The target is a DUF305 domain-containing protein from Micromonospora, possibly a single domain of it, with the sequence: MIGGLDRVFLHAMTAHQERTLAIVRVAPQRIRQPGLRTLVAAVEATETDEVAQAREWLRAAGPDPGGHRHEHPDPSGAPDPVSRLRDTPAAGYDAVLVAVLVAQQRQAAELARAHLALAASPAVRDLARRIDESRTAQIRLLSALPVARVAP

The starting design is a 64-residue minibinder with the sequence: MIKEIMEYFERLLGWNFSVKNLKIIIKALEELRDSLTDPEDFEYVDKQVKKHKKKLKKKKEEDA

Predicted structure:
Amino acid sequence: MIGGLDRVFLHAMTAHQERTLAIVRVAPQRIRQPGLRTLVAAVEATETDEVAQAREWLRAAGPDPGGHRHEHPDPSGAPDPVSRLRDTPAAGYDAVLVAVLVAQQRQAAELARAHLALAASPAVRDLARRIDESRTAQIRLLSALPVARVAP
Amino acid sequence: MIKEIMEYFERLLGWNFSVKNLKIIIKALEELRDSLTDPEDFEYVDKQVKKHKKKLKKKKEEDA
Repeated sequence: MIGGLDRVFLHAMTAHQERTLAIVRVAPQRIRQPGLRTLVAAVEATETDEVAQAREWLRAAGPDPGGHRHEHPDPSGAPDPVSRLRDTPAAGYDAVLVAVLVAQQRQAAELARAHLALAASPAVRDLARRIDESRTAQIRLLSALPVARVAP
Repeated sequence: MIKEIMEYFERLLGWNFSVKNLKIIIKALEELRDSLTDPEDFEYVDKQVKKHKKKLKKKKEEDA
């Protein structure tokens, strides 16, 4: 049985994951570094299945109580990562993608970590813990890629 | 760096991916493997390709 804060977390996390998925679905064709392309595929696969699980739990829990609203997809004043990537020349593409993904995954990890103390459902807490751990591992690997360290 | 990436993919064997997304992982690993010239790196990646393909067969049987 998922609680009210679990619902808030699942909605916020899926909205964030959909933004990450929008990035990784347009990015792979232009990636030059094979290791980066492989990691991006793992990000896509992982987050797709996480969103599916979260939506299943929300569906099973029924409609949100009347006062609960999804956050609108308002830009927070930050540049649109997809547009930034589209406008990046081929020589800088991989580096910009790593920077964008590290920022996305850091935000996801922080959101998941904050929910660990608030979760009512053990299953949702387990998902949050796994998101925190996987995103932290992804950040380490992305940051260690040669393209992230080279100053061409 | 290939070794560290493959250690990450080794941990992904414990995730319950859908058949569709497991195929995405396998394709990405095969493309990486086929791009490598270092035999040791090739072997690291090929080992993960084989493990994830075995996982896929098992997953397809469970979903059947």

The site is largely helical and spans two stretches of the target, roughly Pro34 to Glu50 and Ser134 to Leu145. At the binder's N-terminus and along its first helix, Met1 and Tyr8 lie against the target around Leu141, Ile5 touches Gly35, and Phe9 rests on Thr38 and Ala42. The binder's connecting loop brings Trp15 and Phe17 to target Thr46 and Ser18 to target Asp49. Its second helix, from Asn21 to Ser35, runs along the target from Asp49 back to Pro34. All structures and binding effects described here are computed, and only experiments could confirm them.

Carrying threonine in place of the binder's Ser35, the modelled complex appears about as stable as that of the starting design. Both side chains sit in the second helix and pack against target Pro34. Threonine keeps the hydroxyl and adds a methyl group but reaches no new partner, and the starting design remains the current lead.

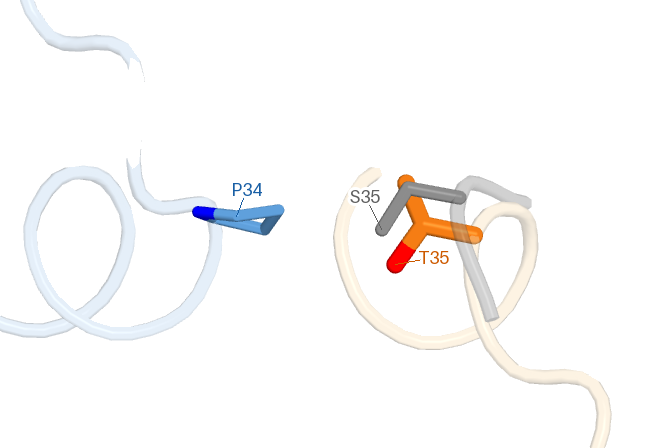
Threonine in place of Ser35 beside target Pro34, with the old side chain in gray, the new one in orange and target residues in blue. Here and below, any dashes link polar atoms that lie close in one sampled model; only those that persist from model to model count as bonds in the text.

Model output for tyrosine in place of Phe17 indicates essentially unaltered binding. This loop residue still covers target Ala45 and Thr46, and its new hydroxyl forms a hydrogen bond to Thr46. Elsewhere, binder Tyr8 gains contact with target Leu39, while binder Trp15 loses its packing on target Thr46 and Ser134. The gains and losses may cancel, and Phe17 is retained.

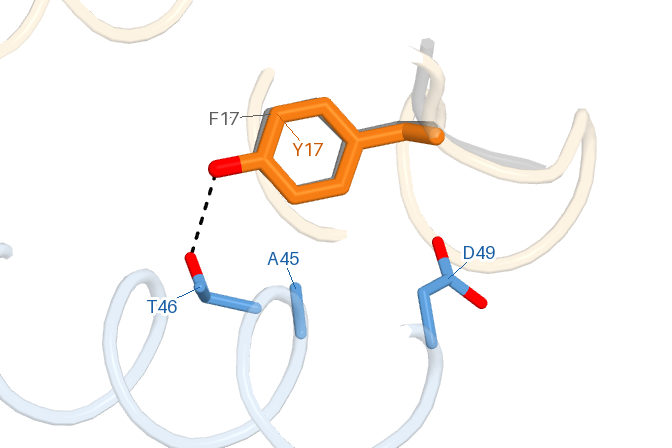
Tyrosine in place of Phe17, with target Ala45, Thr46 and Asp49.

The form of the binder with phenylalanine in place of Tyr8 and methionine in place of Arg11 is predicted to grip the target far more tightly. Both positions are in the first helix. Phe8 keeps the ring's packing on target Ala137, Gln138 and Leu141 but gives up the hydrogen bond to Gln138. Arg11 only grazes target Ala137, whereas Met11 settles against target Ser134. Removing a hydroxyl and a charge may make this face cheaper to bury, since polar groups must shed water on binding. Neither replacement can be credited alone, and both pass into the new lead.

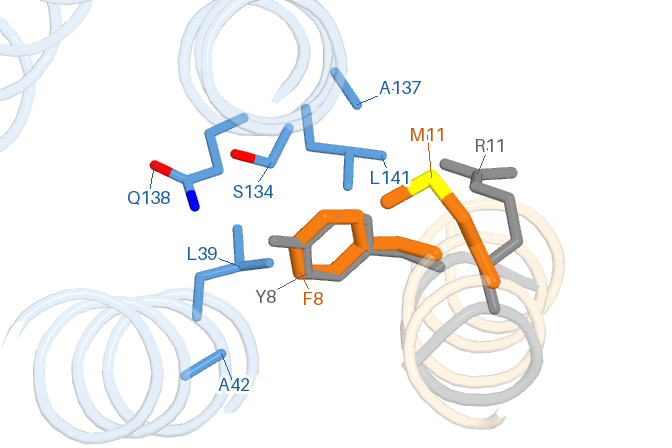
Phenylalanine in place of Tyr8 and methionine in place of Arg11, with target residues including Ser134, Ala137, Gln138 and Leu141.

With valine in place of Phe8, the computed complex is far less stable than that of the current lead. Valine still touches target Leu141 but no longer reaches Ala137 or Gln138. Binder Met1 also loses target Ala144, although Ile5 picks up target Gly35. A short, branched side chain apparently cannot cover the surface that the ring spans, so Phe8 stays.

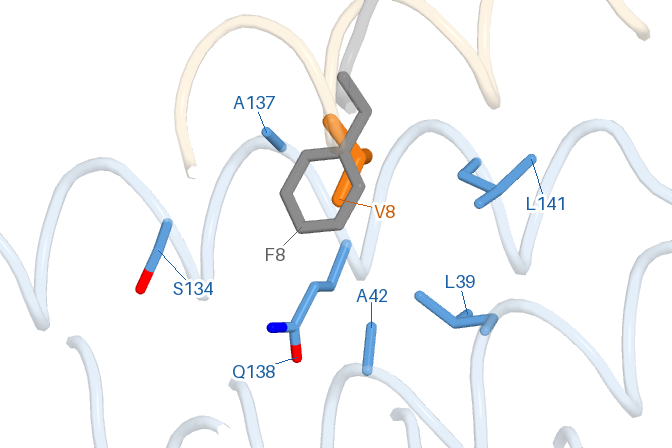
Valine in place of Phe8, with target residues including Ala137, Gln138 and Leu141.

For glutamine in place of Glu4 together with glycine in place of Phe9, the model reports greatly impaired binding. No reliable bound arrangement emerges, so the new contacts are unknown. In the lead's first helix, Glu4 only brushes target Leu141, while Phe9 packs on target Thr38 and Ala42. Glycine removes that ring and tends to destabilize helices, making it the likelier cause, though the effects are not separated. Neither replacement is kept.

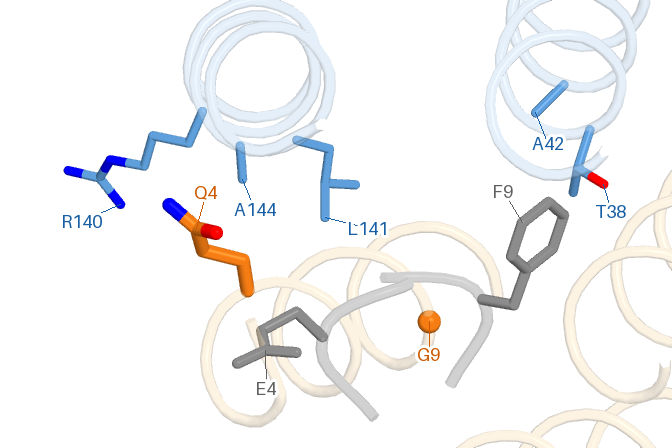
Glutamine in place of Glu4 and glycine in place of Phe9, with target residues including Thr38, Ala42 and Leu141.

The binder with glutamate in place of Ile24 is expected to hold the target far less tightly, and the model cannot place it with confidence. Ile24, in the second helix, makes only marginal contact with target Ala41 and Ala45. Those methyl side chains offer nothing to compensate a carboxylate, and the acidic target residue Glu44 nearby may repel it. Even a lightly engaged position can thus be sensitive to charge, and isoleucine is retained.

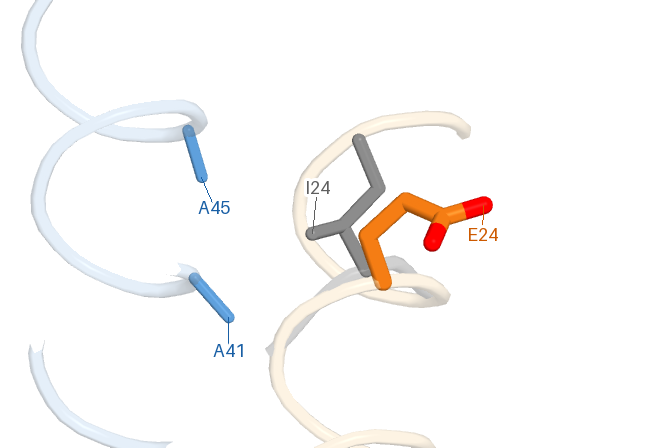
Glutamate in place of Ile24, with target Ala41 and Ala45.

Carrying serine in place of Phe17, the complex is predicted to be much less stable, and its geometry is uncertain. Serine is probably too small and polar to reproduce the ring's packing over target Ala45 and Thr46. Since tyrosine is tolerated here, the likely problem is lost bulk more than the hydroxyl itself. The lead is unchanged.

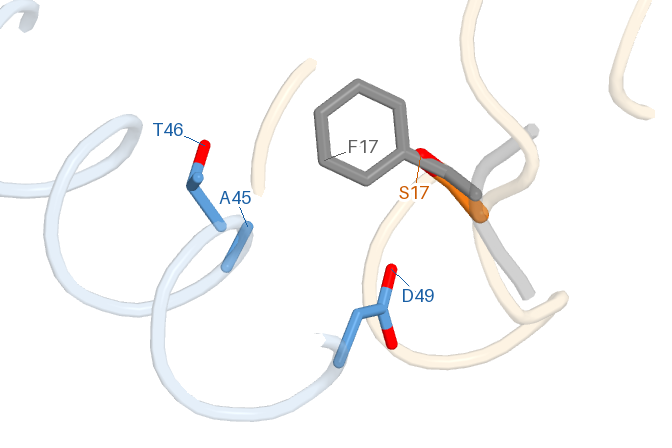
Serine in place of Phe17, with target Ala45, Thr46 and Asp49.

Model output for threonine in place of Ser35, now in the lead containing Phe8 and Met11, shows improved binding. Target Pro34 is the partner both before and after. The extra methyl group might fit the proline ring more closely, but the contacts do not explain why a replacement that is neutral in the starting design helps here. Thr35 joins the current lead.

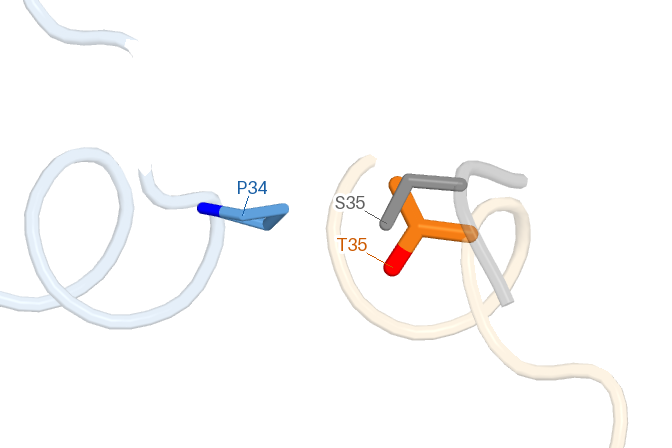
Threonine in place of Ser35, next to target Pro34.

The variant with serine in place of Thr37 grips the target about as tightly in the model. Neither side chain at this binder loop position has a persistent contact with the target, which fits the neutral result. Elsewhere, binder Ile25 gains target Ala42, and Phe8 loses a contact that it makes with target Ser134 in the current lead. Thr37 stays.

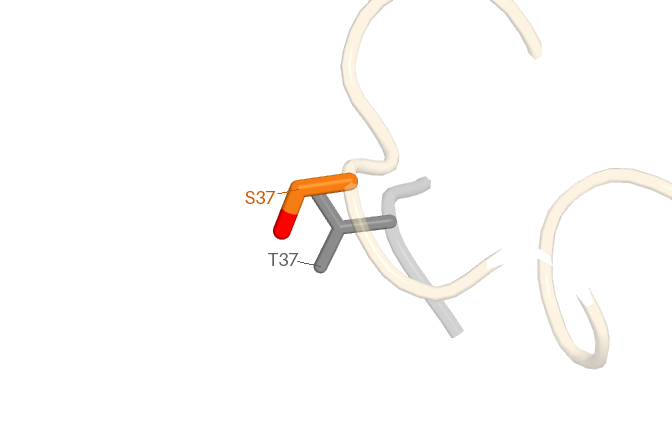
Serine in place of Thr37, with no target residue near enough to be drawn.

With isoleucine in place of both Phe8 and Leu32, the modelled complex appears far less stable and has no dependable binding geometry. In the lead, Phe8 spans target Ser134, Ala137, Gln138 and Leu141, while Leu32 in the second helix lies on target Pro34 and Thr38. Isoleucine branches close to the backbone, as valine does, and may likewise fail to substitute for the ring. The effect at position 32 cannot be separated out, and both replacements are dropped.

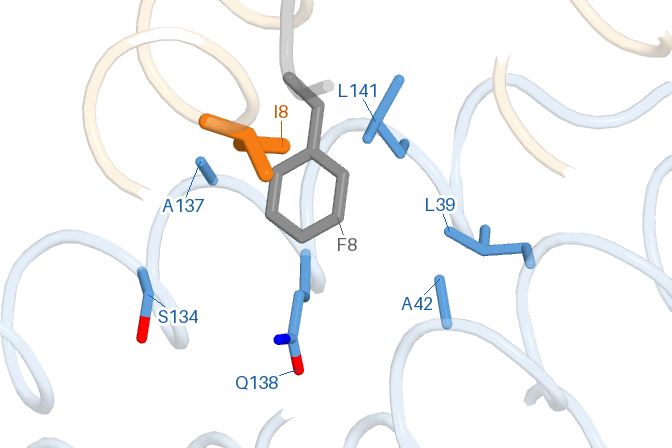
Isoleucine in place of Phe8, with target residues including Ser134, Ala137, Gln138 and Leu141.

For isoleucine in place of Phe8 combined with leucine in place of Ile24, the prediction is severely impaired binding, again without a trustworthy placement. Leucine preserves the nonpolar character of the residue that skims target Ala41 and Ala45. Suspicion therefore falls on the loss of Phe8, shared with the preceding variant, although leucine is not tested alone. The current lead stands.

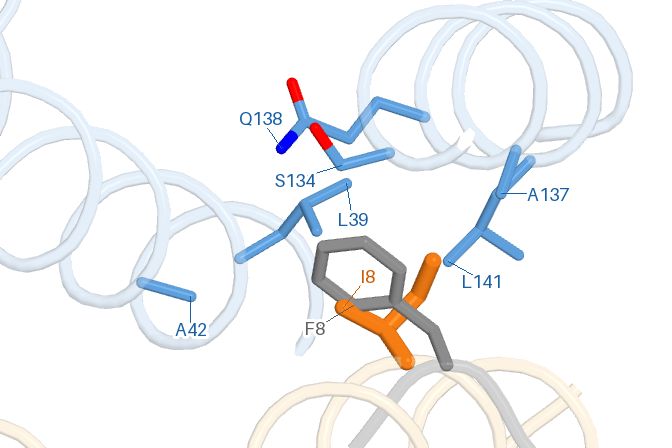
Isoleucine in place of Phe8, with the target surface that includes Ser134, Ala137, Gln138 and Leu141.

The form with serine in place of Asn21 is predicted to grip the target much more tightly. Asn21, early in the second helix, packs on target Ala45, Thr48 and Asp49 and hydrogen-bonds to Asp49. Serine keeps that bond and the Ala45 packing, gives up the other packing, and adds a hydrogen bond to the backbone of Ala45. Binder Ile24 now also packs firmly on target Ala41 and Ala45. The shorter side chain plausibly lets the helices draw closer while still satisfying polar partners. Ser21 is carried into the new lead.

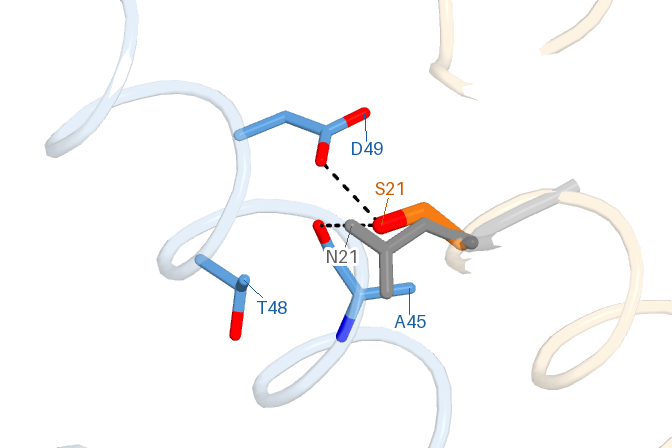
Serine in place of Asn21, with target Ala45, Thr48 and Asp49.

Carrying methionine in place of Phe17, the computed complex appears about as stable as the current lead's. Methionine packs on the same target residues, Ala45 and Thr46. Taken with the tyrosine and serine variants, this suggests that the position needs a large, mostly nonpolar side chain, which need not be aromatic. Phe17 is retained.

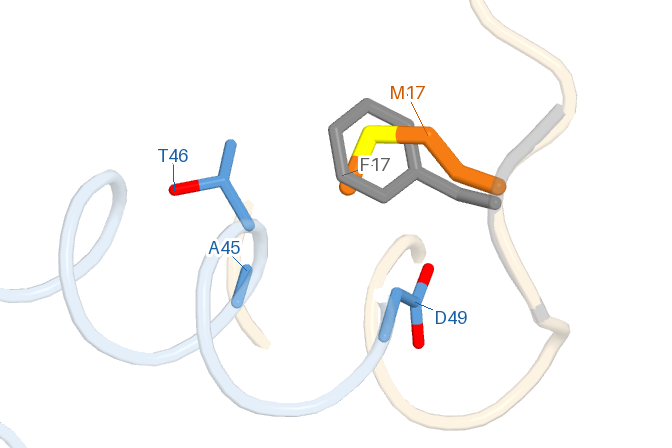
Methionine in place of Phe17, with target Ala45, Thr46 and Asp49.

Model output for valine in place of Glu4 points to impaired binding. Valine packs on target Leu141, which glutamate hardly touches, so the contacts do not account for the decline. Valine's lower helix propensity, or the loss of a negative charge near target Arg140, could contribute. Glu4 stays.

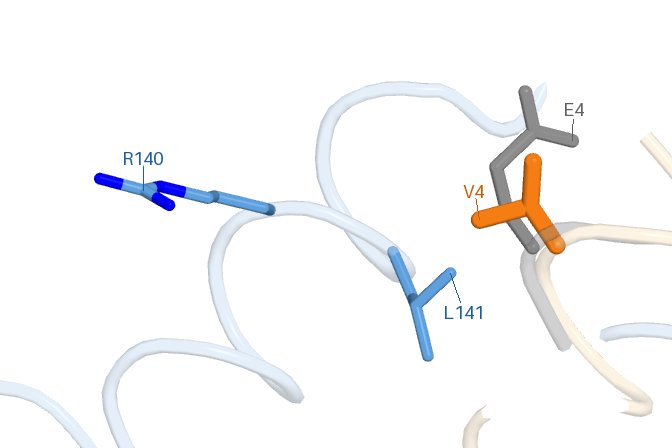
Valine in place of Glu4, with target Arg140 and Leu141.

The binder with valine in place of Ala28 and glutamine in place of Leu32 is expected to grip the target far less tightly. In the second helix, Val28 keeps alanine's contact with target Thr38 and adds Ala41. Gln32 still touches target Pro34 but trades leucine's packing on Thr38 for a hydrogen bond, and binder Ile24 loses target Ala45. The bulkier valine may hold the helix away, or the amide may be a poor substitute for nonpolar packing. The variant cannot distinguish these causes and is discarded.

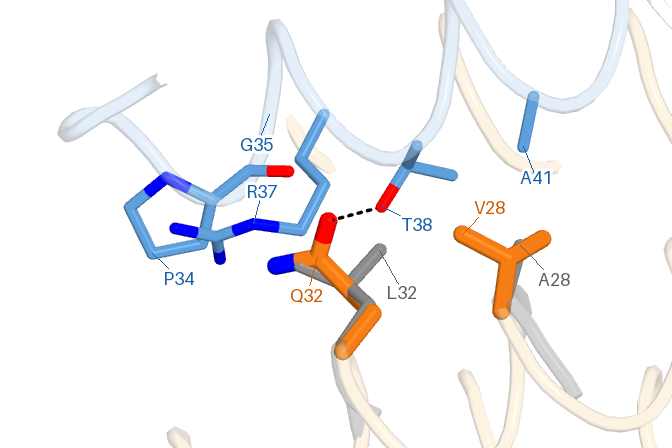
Valine in place of Ala28 and glutamine in place of Leu32, with target residues including Pro34, Thr38 and Ala41.

With alanine in place of Phe8 and threonine in place of Gly14, the complex is predicted to be far less stable, and no credible bound structure results. Alanine removes the ring that covers the target from Ser134 to Leu141, which may be enough to explain the result. Gly14 has no consistent target contact, but it lies where the first helix gives way to the loop, and threonine could strain that turn. Neither replacement is adopted.

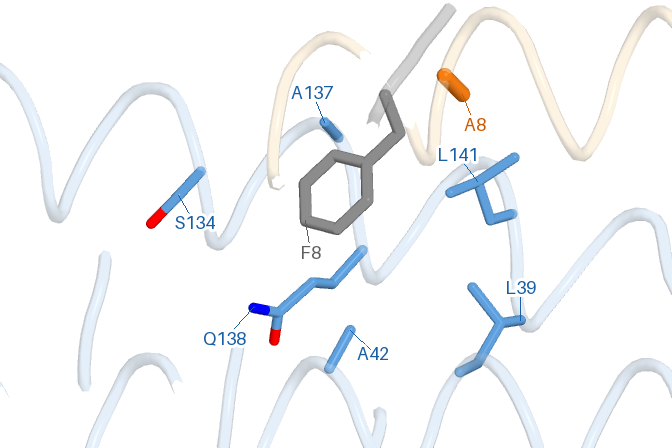
Alanine in place of Phe8, with target residues including Ser134, Ala137, Gln138 and Leu141.

The best design overall carries Phe8, Met11, Ser21 and Thr35. Its interface is modelled with confidence, and it is predicted to bind far better than the starting design. Its sequence is: MIKEIMEFFEMLLGWNFSVKSLKIIIKALEELRDTLTDPEDFEYVDKQVKKHKKKLKKKKEEDA

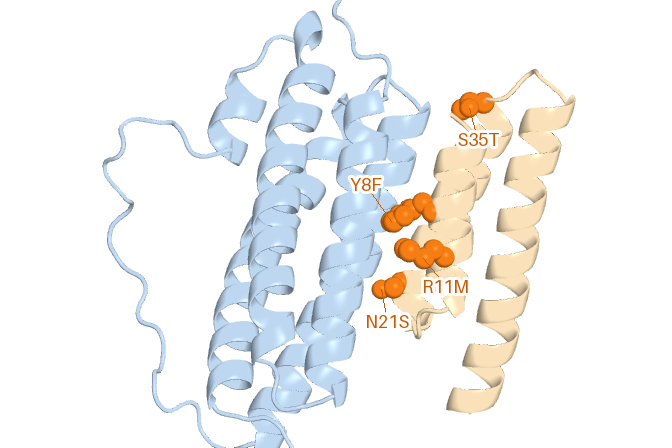
The whole final complex, with the target in pale blue, the binder in pale orange and the side chains that differ from the start as orange spheres.

For this target, the predictions favor a largely nonpolar binding face with a few short polar side chains. Binder position 8 appears to need an aromatic ring across target Ser134, Ala137, Gln138 and Leu141, and the preferred combination is phenylalanine there with methionine at 11. Position 17 needs a large side chain over target Ala45 and Thr46, with phenylalanine, tyrosine and methionine all serving. Serine is favored at 21, where it bonds to the target's Ala45 backbone and joins binder Ser18 in engaging target Asp49. Ile24 suits the target's Ala41 and Ala45, and Thr35 helps beside target Pro34, though not in every background.

Binder Phe9, Ala28 and Leu32, all on target Thr38, are best kept on present evidence, although they are altered only in paired replacements. Met1, Ile5, Trp15 and Ile25 add packing but are untested. The predictions argue against small or β-branched residues at position 8, serine at 17, glutamate at 24 and valine at 4, and they show that an added contact or hydrogen bond does not by itself improve a design.